Scientist: The target is a helix-turn-helix domain-containing protein from Pseudomonadota: MSEISSTGDLMLTVLESVAAHGPVSATQCARLCDINRTVAHRLLTTLARRLYVIKITGGYVLGPAAMAVAAQAQPSIVSFAKPEMARLARDMRETVVLHGLADDEAVVLDQALDLTHVVVVRHNPGSRHPLIRGASGWSLLAFLPAKVIERQLAPLPDAERQAALQRLAKVRALSYAHSRDELQLGVHGLAAPVCGADGIAQASVGILVPQSRATNLMSMAGPLVACAKAIGAKLSA

The starting nanobody is: EVQLVESGGGLVQAGGSLRLSCVASGIIVEESVIAWYRQPPGNERDWVATIVGGLKLYADSVKGRFTVSRDNAKNTLYLQMNSLEPEDTATYYCWDQLRDIWGQGTLVTVSS

Co-folded model of the target and the binder:
């Protein structure tokens, strides 16, 4: 028994495709969503009538109704984190990334860029990775319940399980995780957990640097941990 | 107040067996990551075993001889030590990894 509206799901898929890839034509949208052009055109026309998309030269882009709906959304960890991340990125002159937790994976929710360098590390929102990879994954996992730790360790060989437990202990002691090349070759990171009042991680805030600038990365740990605590305090309010 | 209290140490002859207990208060052991460590005289602490949920991990030096277990009703961990050797002589500690809390330790002496 399906409880999902196939037409409604497809409408949202089209909207999301325009958001991700716009400007897109009806033909391009049809290819991206694996539907015929007539259906894509009808869905885009429907969205355009309500201003969720608008047609410009080159195709459809996201429209102002999307902004208006988003403005009515409940406050999220992203909204609490943005000012703190922006300040950290400016002060450290490096990219700051916020990861959330979904389905036992780390998911990029937002990033704050500092564009004063020629080489800037980016980590696109929506990117996912396992909790046993990267500073963000480890900083989350170290502050999650034992049942989550058990699930992440269960498929690993015994030697890797012990190494993971040792790493988790170090992350808890330091309040941050450090990584080299775990997600992207040539990128180093620090990440600290954003915890609620119960001490359980809700998110991770991290600093990403290219290897050529990694010499001073460890000196950023203090400001990073302070940023994570400031965000966590807003979650508890 | 979180507290871990080890007991069951003593003097035992080589080849013998001993069961250590770690009684916890202020935490629920089933919901944590708990490890056994040992510190031989004049040496650093060495990892012995860890229990997390249903997973049980052992150092190579004790694998097959030691068994870690948990009694959730008593909020207690056990370390069953069989086929003891003089090299097993140490103070044994339990450790709550998530809270970084150690017990006071219990001394095990294995005579030849």
């Amino acid at each position: 028994m399906s409880e999902i509206s196939s037409t409604g799901d497809l409408m949202l898929t089209v909207l999301e495709s325009v958001a991700a890839h716009g400007p897109v034509s009806a033909t391009q949208c049809a290819r991206l969503c694996d539907i015929n052009r007539t259906v894509a055109h009808r869905l885009l026309t429907t969205l355009a009538r309500r201003l969720y998309v608008i047609k410009i030269t080159g195709g459809y882009v996201l429209g102002p109704a999307a902004m208006a709906v988003a403005a009515q959304a409940q406050p999220s960890i992203v909204s609490f984190a943005k000012p703190e991340m922006a300040r950290l990125a400016r002060d450290m002159r490096e990219t700051v990334v916020l990861h959330g937790l979904a389905d036992d994976e780390a998911v990029v929710l937002d990033q704050a860029l500092d564009l004063t360098h020629v080489v800037v590390v980016r980590h696109n929102p929506g990117s996912r990775h396992p909790l046993i990879r990267g500073a963000s994954g480890w900083s989350l996992l170290a502050f999650l319940p034992a049942k989550v730790i058990e699930r992440q360790l269960a498929p690993l060989p015994d030697a890797e399980r012990q190494a993971a437990l040792q790493r988790l202990a170090k992350v808890r002691a330091l309040s941050y995780a450090h990584s080299r090349d775990e997600l992207q070759l040539g990128v180093h990171g620090l990440a600290a957990p954003v915890c609620g009042a119960d001490g359980i991680a809700q998110a991770s805030v991290g600093i990403l640097v290219p290897q050529s600038r990694a010499t001073n990365l460890m000196s950023m740990a203090g400001p990073l941990v302070a940023c994570a605590k400031a965000i966590g305090a807003k979650l508890s309010a | 107040e979180v507290q871990l209290v080890e007991s069951g140490g003593g003097l035992v002859q080589a080849g013998g067996s001993l069961r250590l207990s770690c009684v916890a208060s202020g935490i629920i052991v089933e919901e944590s990551v708990i490890a056994w460590y040992r510190q031989p005289p004049g040496n650093e602490r060495d990892w012995v075993a860890t229990i997390v949920g249903g997973l049980k991990l052992y150092a190579d030096s004790v694998k097959g001889r030691f068994t870690v277990s948990r009694d959730n009703a008593k909020n207690t961990l056990y370390l069953q030590m069989n086929s003891l050797e003089p090299e097993d002589t140490a103070t044994y500690y339990c450790w709550d990894q998530l809270r970084d809390i150690w017990g006071q330790g219990t001394l095990v002496t294995v005579s030849s």

How does it sit?

Colleague: It lies against target helices. In CDR2, T50 meets target L165, V52 and L55 gather around target E150, and the G54 backbone hydrogen-bonds to that glutamate. L57 and framework W47 touch target Q162, while CDR3 reaches target A169 and R172. These structures and all outcomes are a model's predictions, not laboratory measurements. Numbering is sequential along each chain, so residues above 112 here are the target's and the rest are the binder's.

Scientist: L57 rests against target R161 and Q162. What does L57W do?

Colleague: It ranks far worse than the start, with no reliable placement. Tryptophan may be too bulky there.

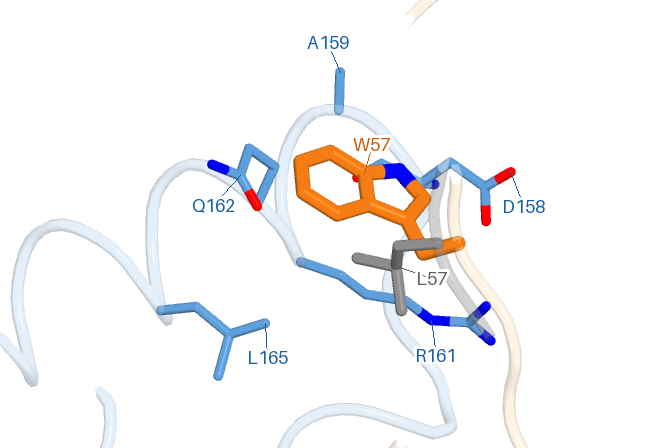
L57W overlaid on the earlier pose near target R161 and Q162, with the old side chain gray, the new one orange and target residues blue. The close-ups each come from a single predicted structure, whose polar contacts are dashed; the text goes by what most predictions agree on, which may be fewer bonds.

Scientist: What about E31D with S32N? Both original CDR1 residues only graze target A146.

Colleague: The pair is predicted to be very damaging. No dependable pose emerges, so I can't tell which edit is responsible.

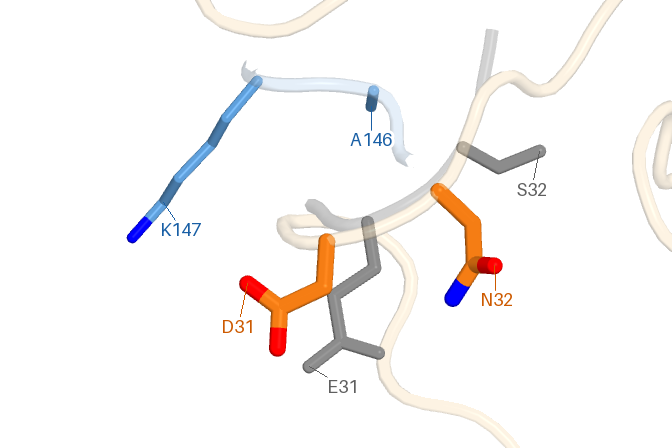
E31D and S32N beside target A146 and K147.

Scientist: And E31D with V33I? V33 just brushes target A146, I149 and L165.

Colleague: This ranks better and becomes the best design so far, so both edits carry forward. D31 still hardly reaches A146, but I33 packs against I149 and L165. Its extra carbon plausibly fills a hydrophobic gap, though neither edit is tested alone.

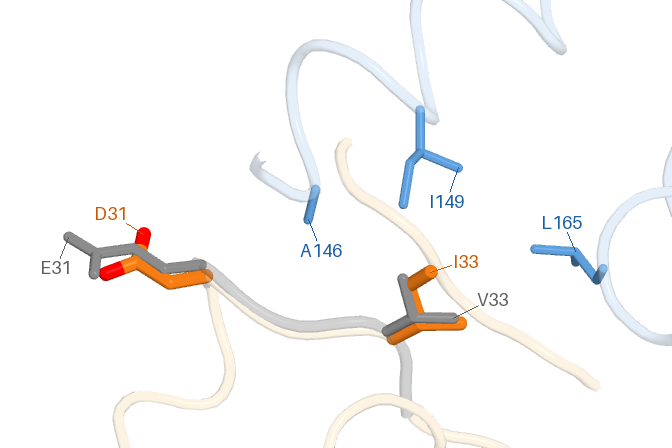
V33I and E31D with target A146, I149 and L165.

Scientist: Given that faint contact with target A146, how does D31G fare?

Colleague: It ranks worse, so D31 stays. Glycine also grazes A146, but elsewhere binder K63 loses a salt bridge to target D158. Local contacts don't explain the drop; added loop flexibility might.

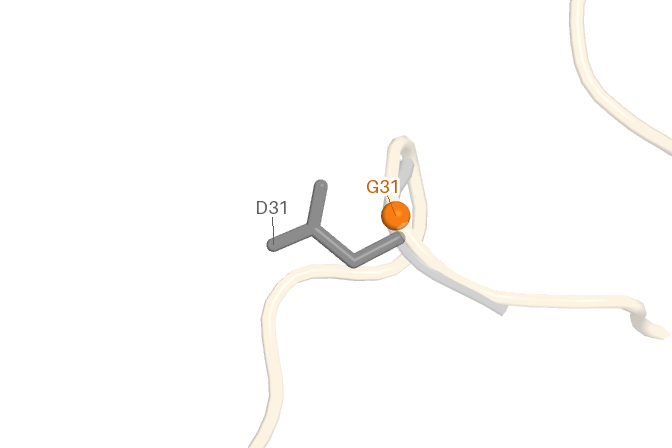
D31G, with no target residue close enough to draw.

Scientist: S32 skims target A146, and G53 skims E150. What happens with S32P plus G53N?

Colleague: The design ranks far worse and can't be placed with confidence. Adding proline and removing glycine both restrict the backbone, so either could distort a loop.

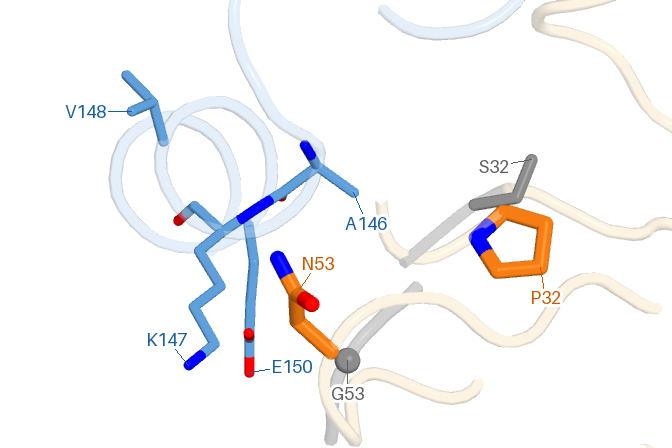
G53N and S32P overlaid on the earlier pose near target A146 and E150.

Scientist: In the best design so far, L57 leans on target R161. What about L57P?

Colleague: That is predicted to be severely damaging, leaving the pose uncertain. Proline lacks leucine's reach and a backbone NH, which may disrupt this end of CDR2.

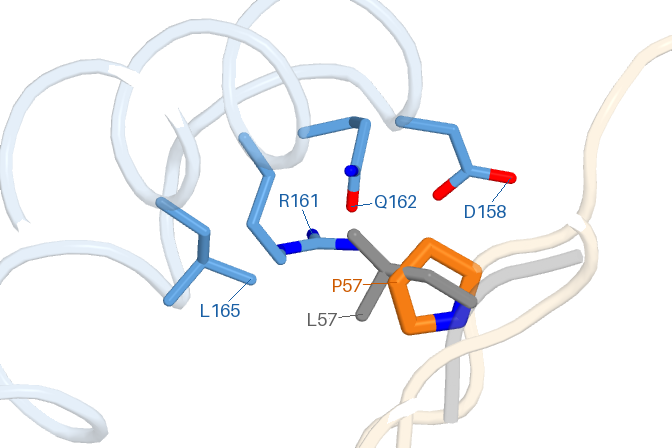
L57P near target R161, Q162 and L165.

Scientist: Suppose S32D comes with L98H. S32 is at the edge of target A146, while L98 lies against R172 and hydrogen-bonds to it through its own backbone.

Colleague: Together they rank far worse, without a trustworthy pose. Histidine might fit the arginine's hydrocarbon stem poorly, or the new charge might disturb CDR1.

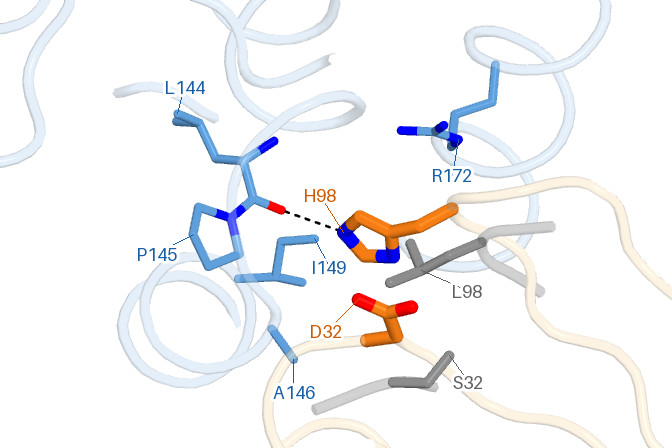
L98H and S32D with target A146 and R172.

Scientist: How about L57Q, making the side chain beside target R161 polar?

Colleague: It ranks far worse. Q57 hydrogen-bonds to the backbone and side chain of target Q162 and touches L165, but the pose shifts. Despite new contacts with A146 and R172, binder I33 and T50 leave L165, and W47 leaves Q162. The added bonds apparently don't repay the lost packing.

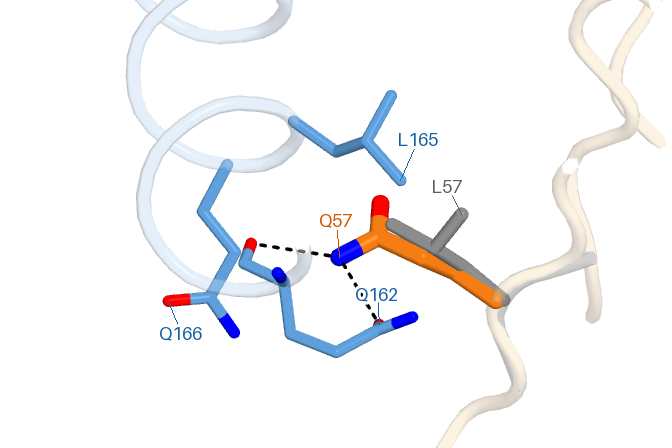
L57Q near target Q162, L165 and Q166, with the old binder overlaid on the new pose.

Scientist: And L57Y, at that same contact with R161?

Colleague: Tyrosine is predicted to be highly damaging, and no credible pose results. As with tryptophan, a rigid ring may not fit where leucine does.

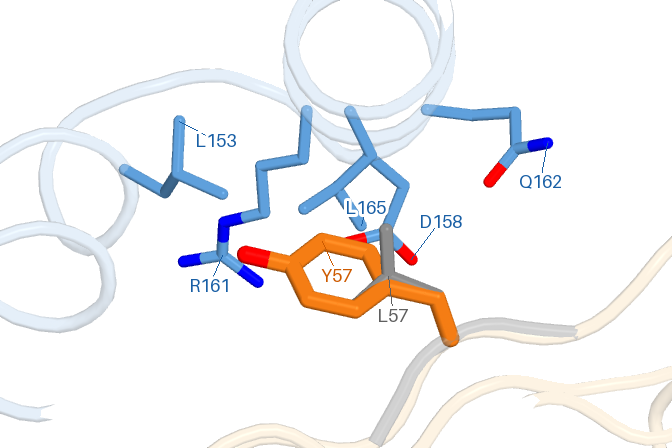
L57Y overlaid on the earlier pose near target R161 and Q162.

Scientist: V52 in CDR2 sits against target E150. What comes of V52Y?

Colleague: The design ranks far worse, with its placement unresolved. Perhaps the large ring crowds the helix carrying E150.

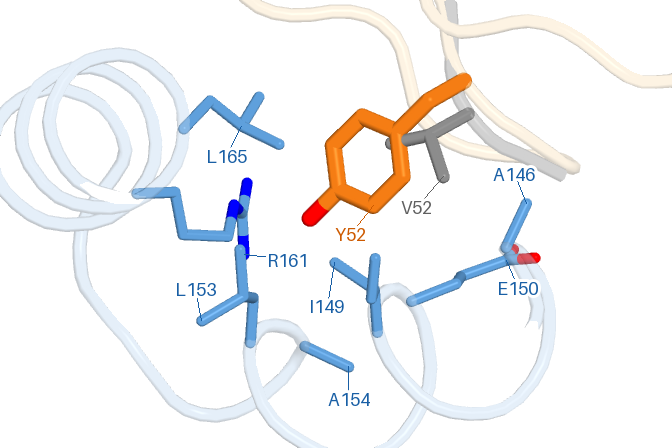
V52Y among target A146, I149, E150 and L153.

Scientist: L55 covers target E150, L153 and A154, and L57 meets R161. What do L55F and L57I do together?

Colleague: They rank far worse. F55 adds R161 and L165 to leucine's contacts, and I57 moves to L165 and Q166. The binder shifts, gaining contacts through I33 and V52 but losing the same I33, T50 and W47 packing as with L57Q. That original arrangement seems to matter more than the gains.

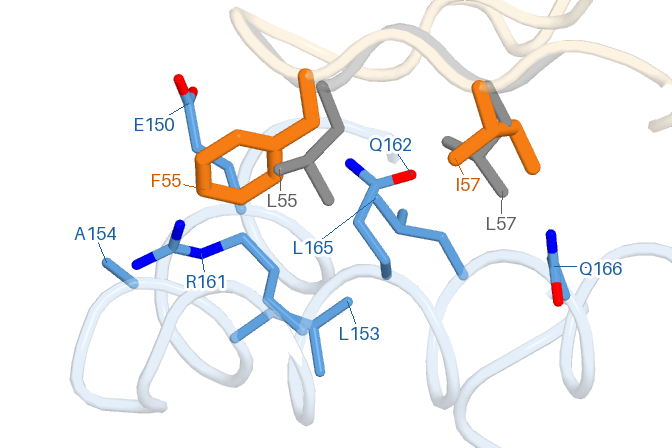
L55F and L57I near target L153, R161 and L165, with the old binder overlaid on the new pose.

Scientist: What if L55F is paired with Q97L? In CDR3, Q97 hydrogen-bonds to the backbone of target L165 and touches A169.

Colleague: The combination is predicted to be strongly damaging. L97 keeps A169 but cannot make that side-chain hydrogen bond, and F55 now meets A154 and R161. The pose shifts, separating T50 from L165 and K63 from D158. Either the missing bond or the larger ring could be responsible.

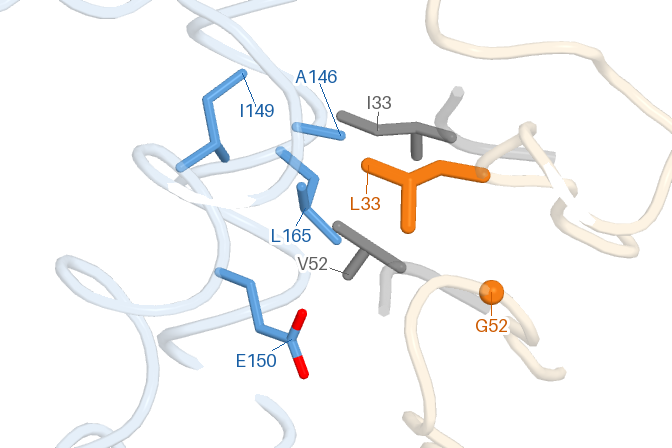
I33L and V52G near target I149, E150 and L165.

Scientist: That view belongs to a separate design, I33L with V52G. I33 contacts target I149 and L165, and V52 contacts E150. How does that pair fare?

Colleague: It ranks far worse and yields no reliable pose. Altered branching at 33 could spoil the fit, or glycine at 52 could leave a cavity.

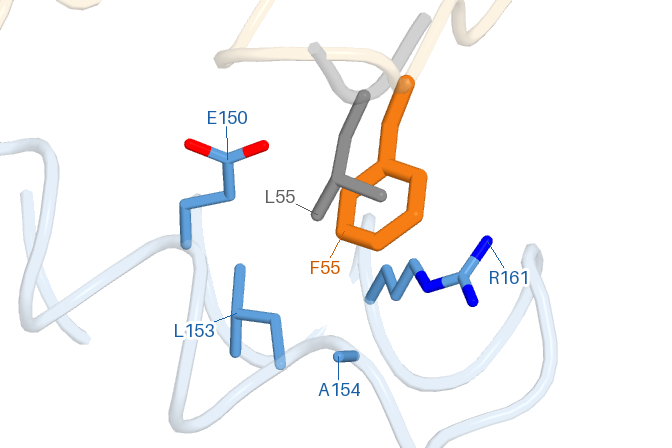
L55F, from the design with Q97L, near target E150, L153, A154 and R161.

Scientist: What does V52L do to the valine's contact with target E150?

Colleague: It is predicted to be advantageous, and the edit is kept. L52 retains E150 and also packs against A146 and I149. Leucine probably reaches farther than valine without tyrosine's bulk.

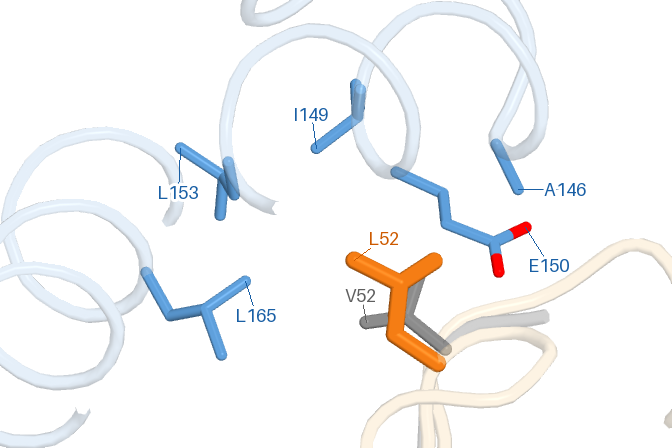
V52L with target A146, I149 and E150.

Scientist: Which design is best overall?

Colleague: The one carrying E31D, V33I and V52L, which ranks far better than the start and has a confidently predicted interface: EVQLVESGGGLVQAGGSLRLSCVASGIIVEDSIIAWYRQPPGNERDWVATILGGLKLYADSVKGRFTVSRDNAKNTLYLQMNSLEPEDTATYYCWDQLRDIWGQGTLVTVSS

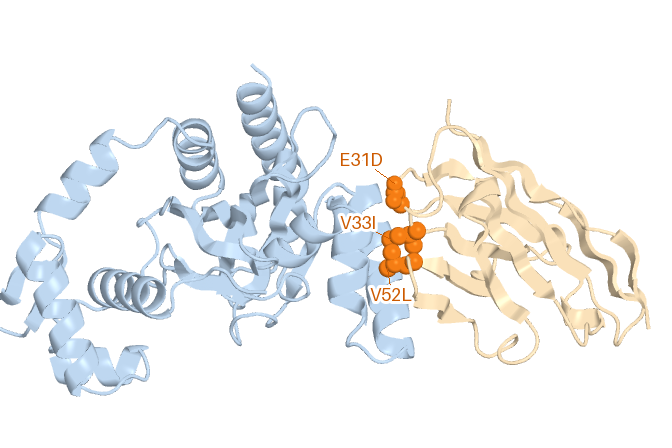
The whole final complex, with the target pale blue, the binder pale orange and side chains that differ from the start as orange spheres.

Scientist: So what does this target want from a binder?

Colleague: The predictions favor medium-sized aliphatic side chains against its helices: I33 on target I149 and L165, L52 on A146, I149 and E150, L55 around L153 and A154, and L57 on R161 and Q162. W47 and T50 complete that packing. Hydrogen bonds come from the Q97 side chain and the G54 and L98 backbones, and aspartate is preferred to glycine at 31.

They disfavor aromatic rings at 52 and 57, proline or glutamine at 57, and new contacts gained by pulling T50 off target L165. Designs with edits at 32, 53, 55, 97 or 98 also rank far worse, but those edits come only in pairs, so their individual effects remain uncertain.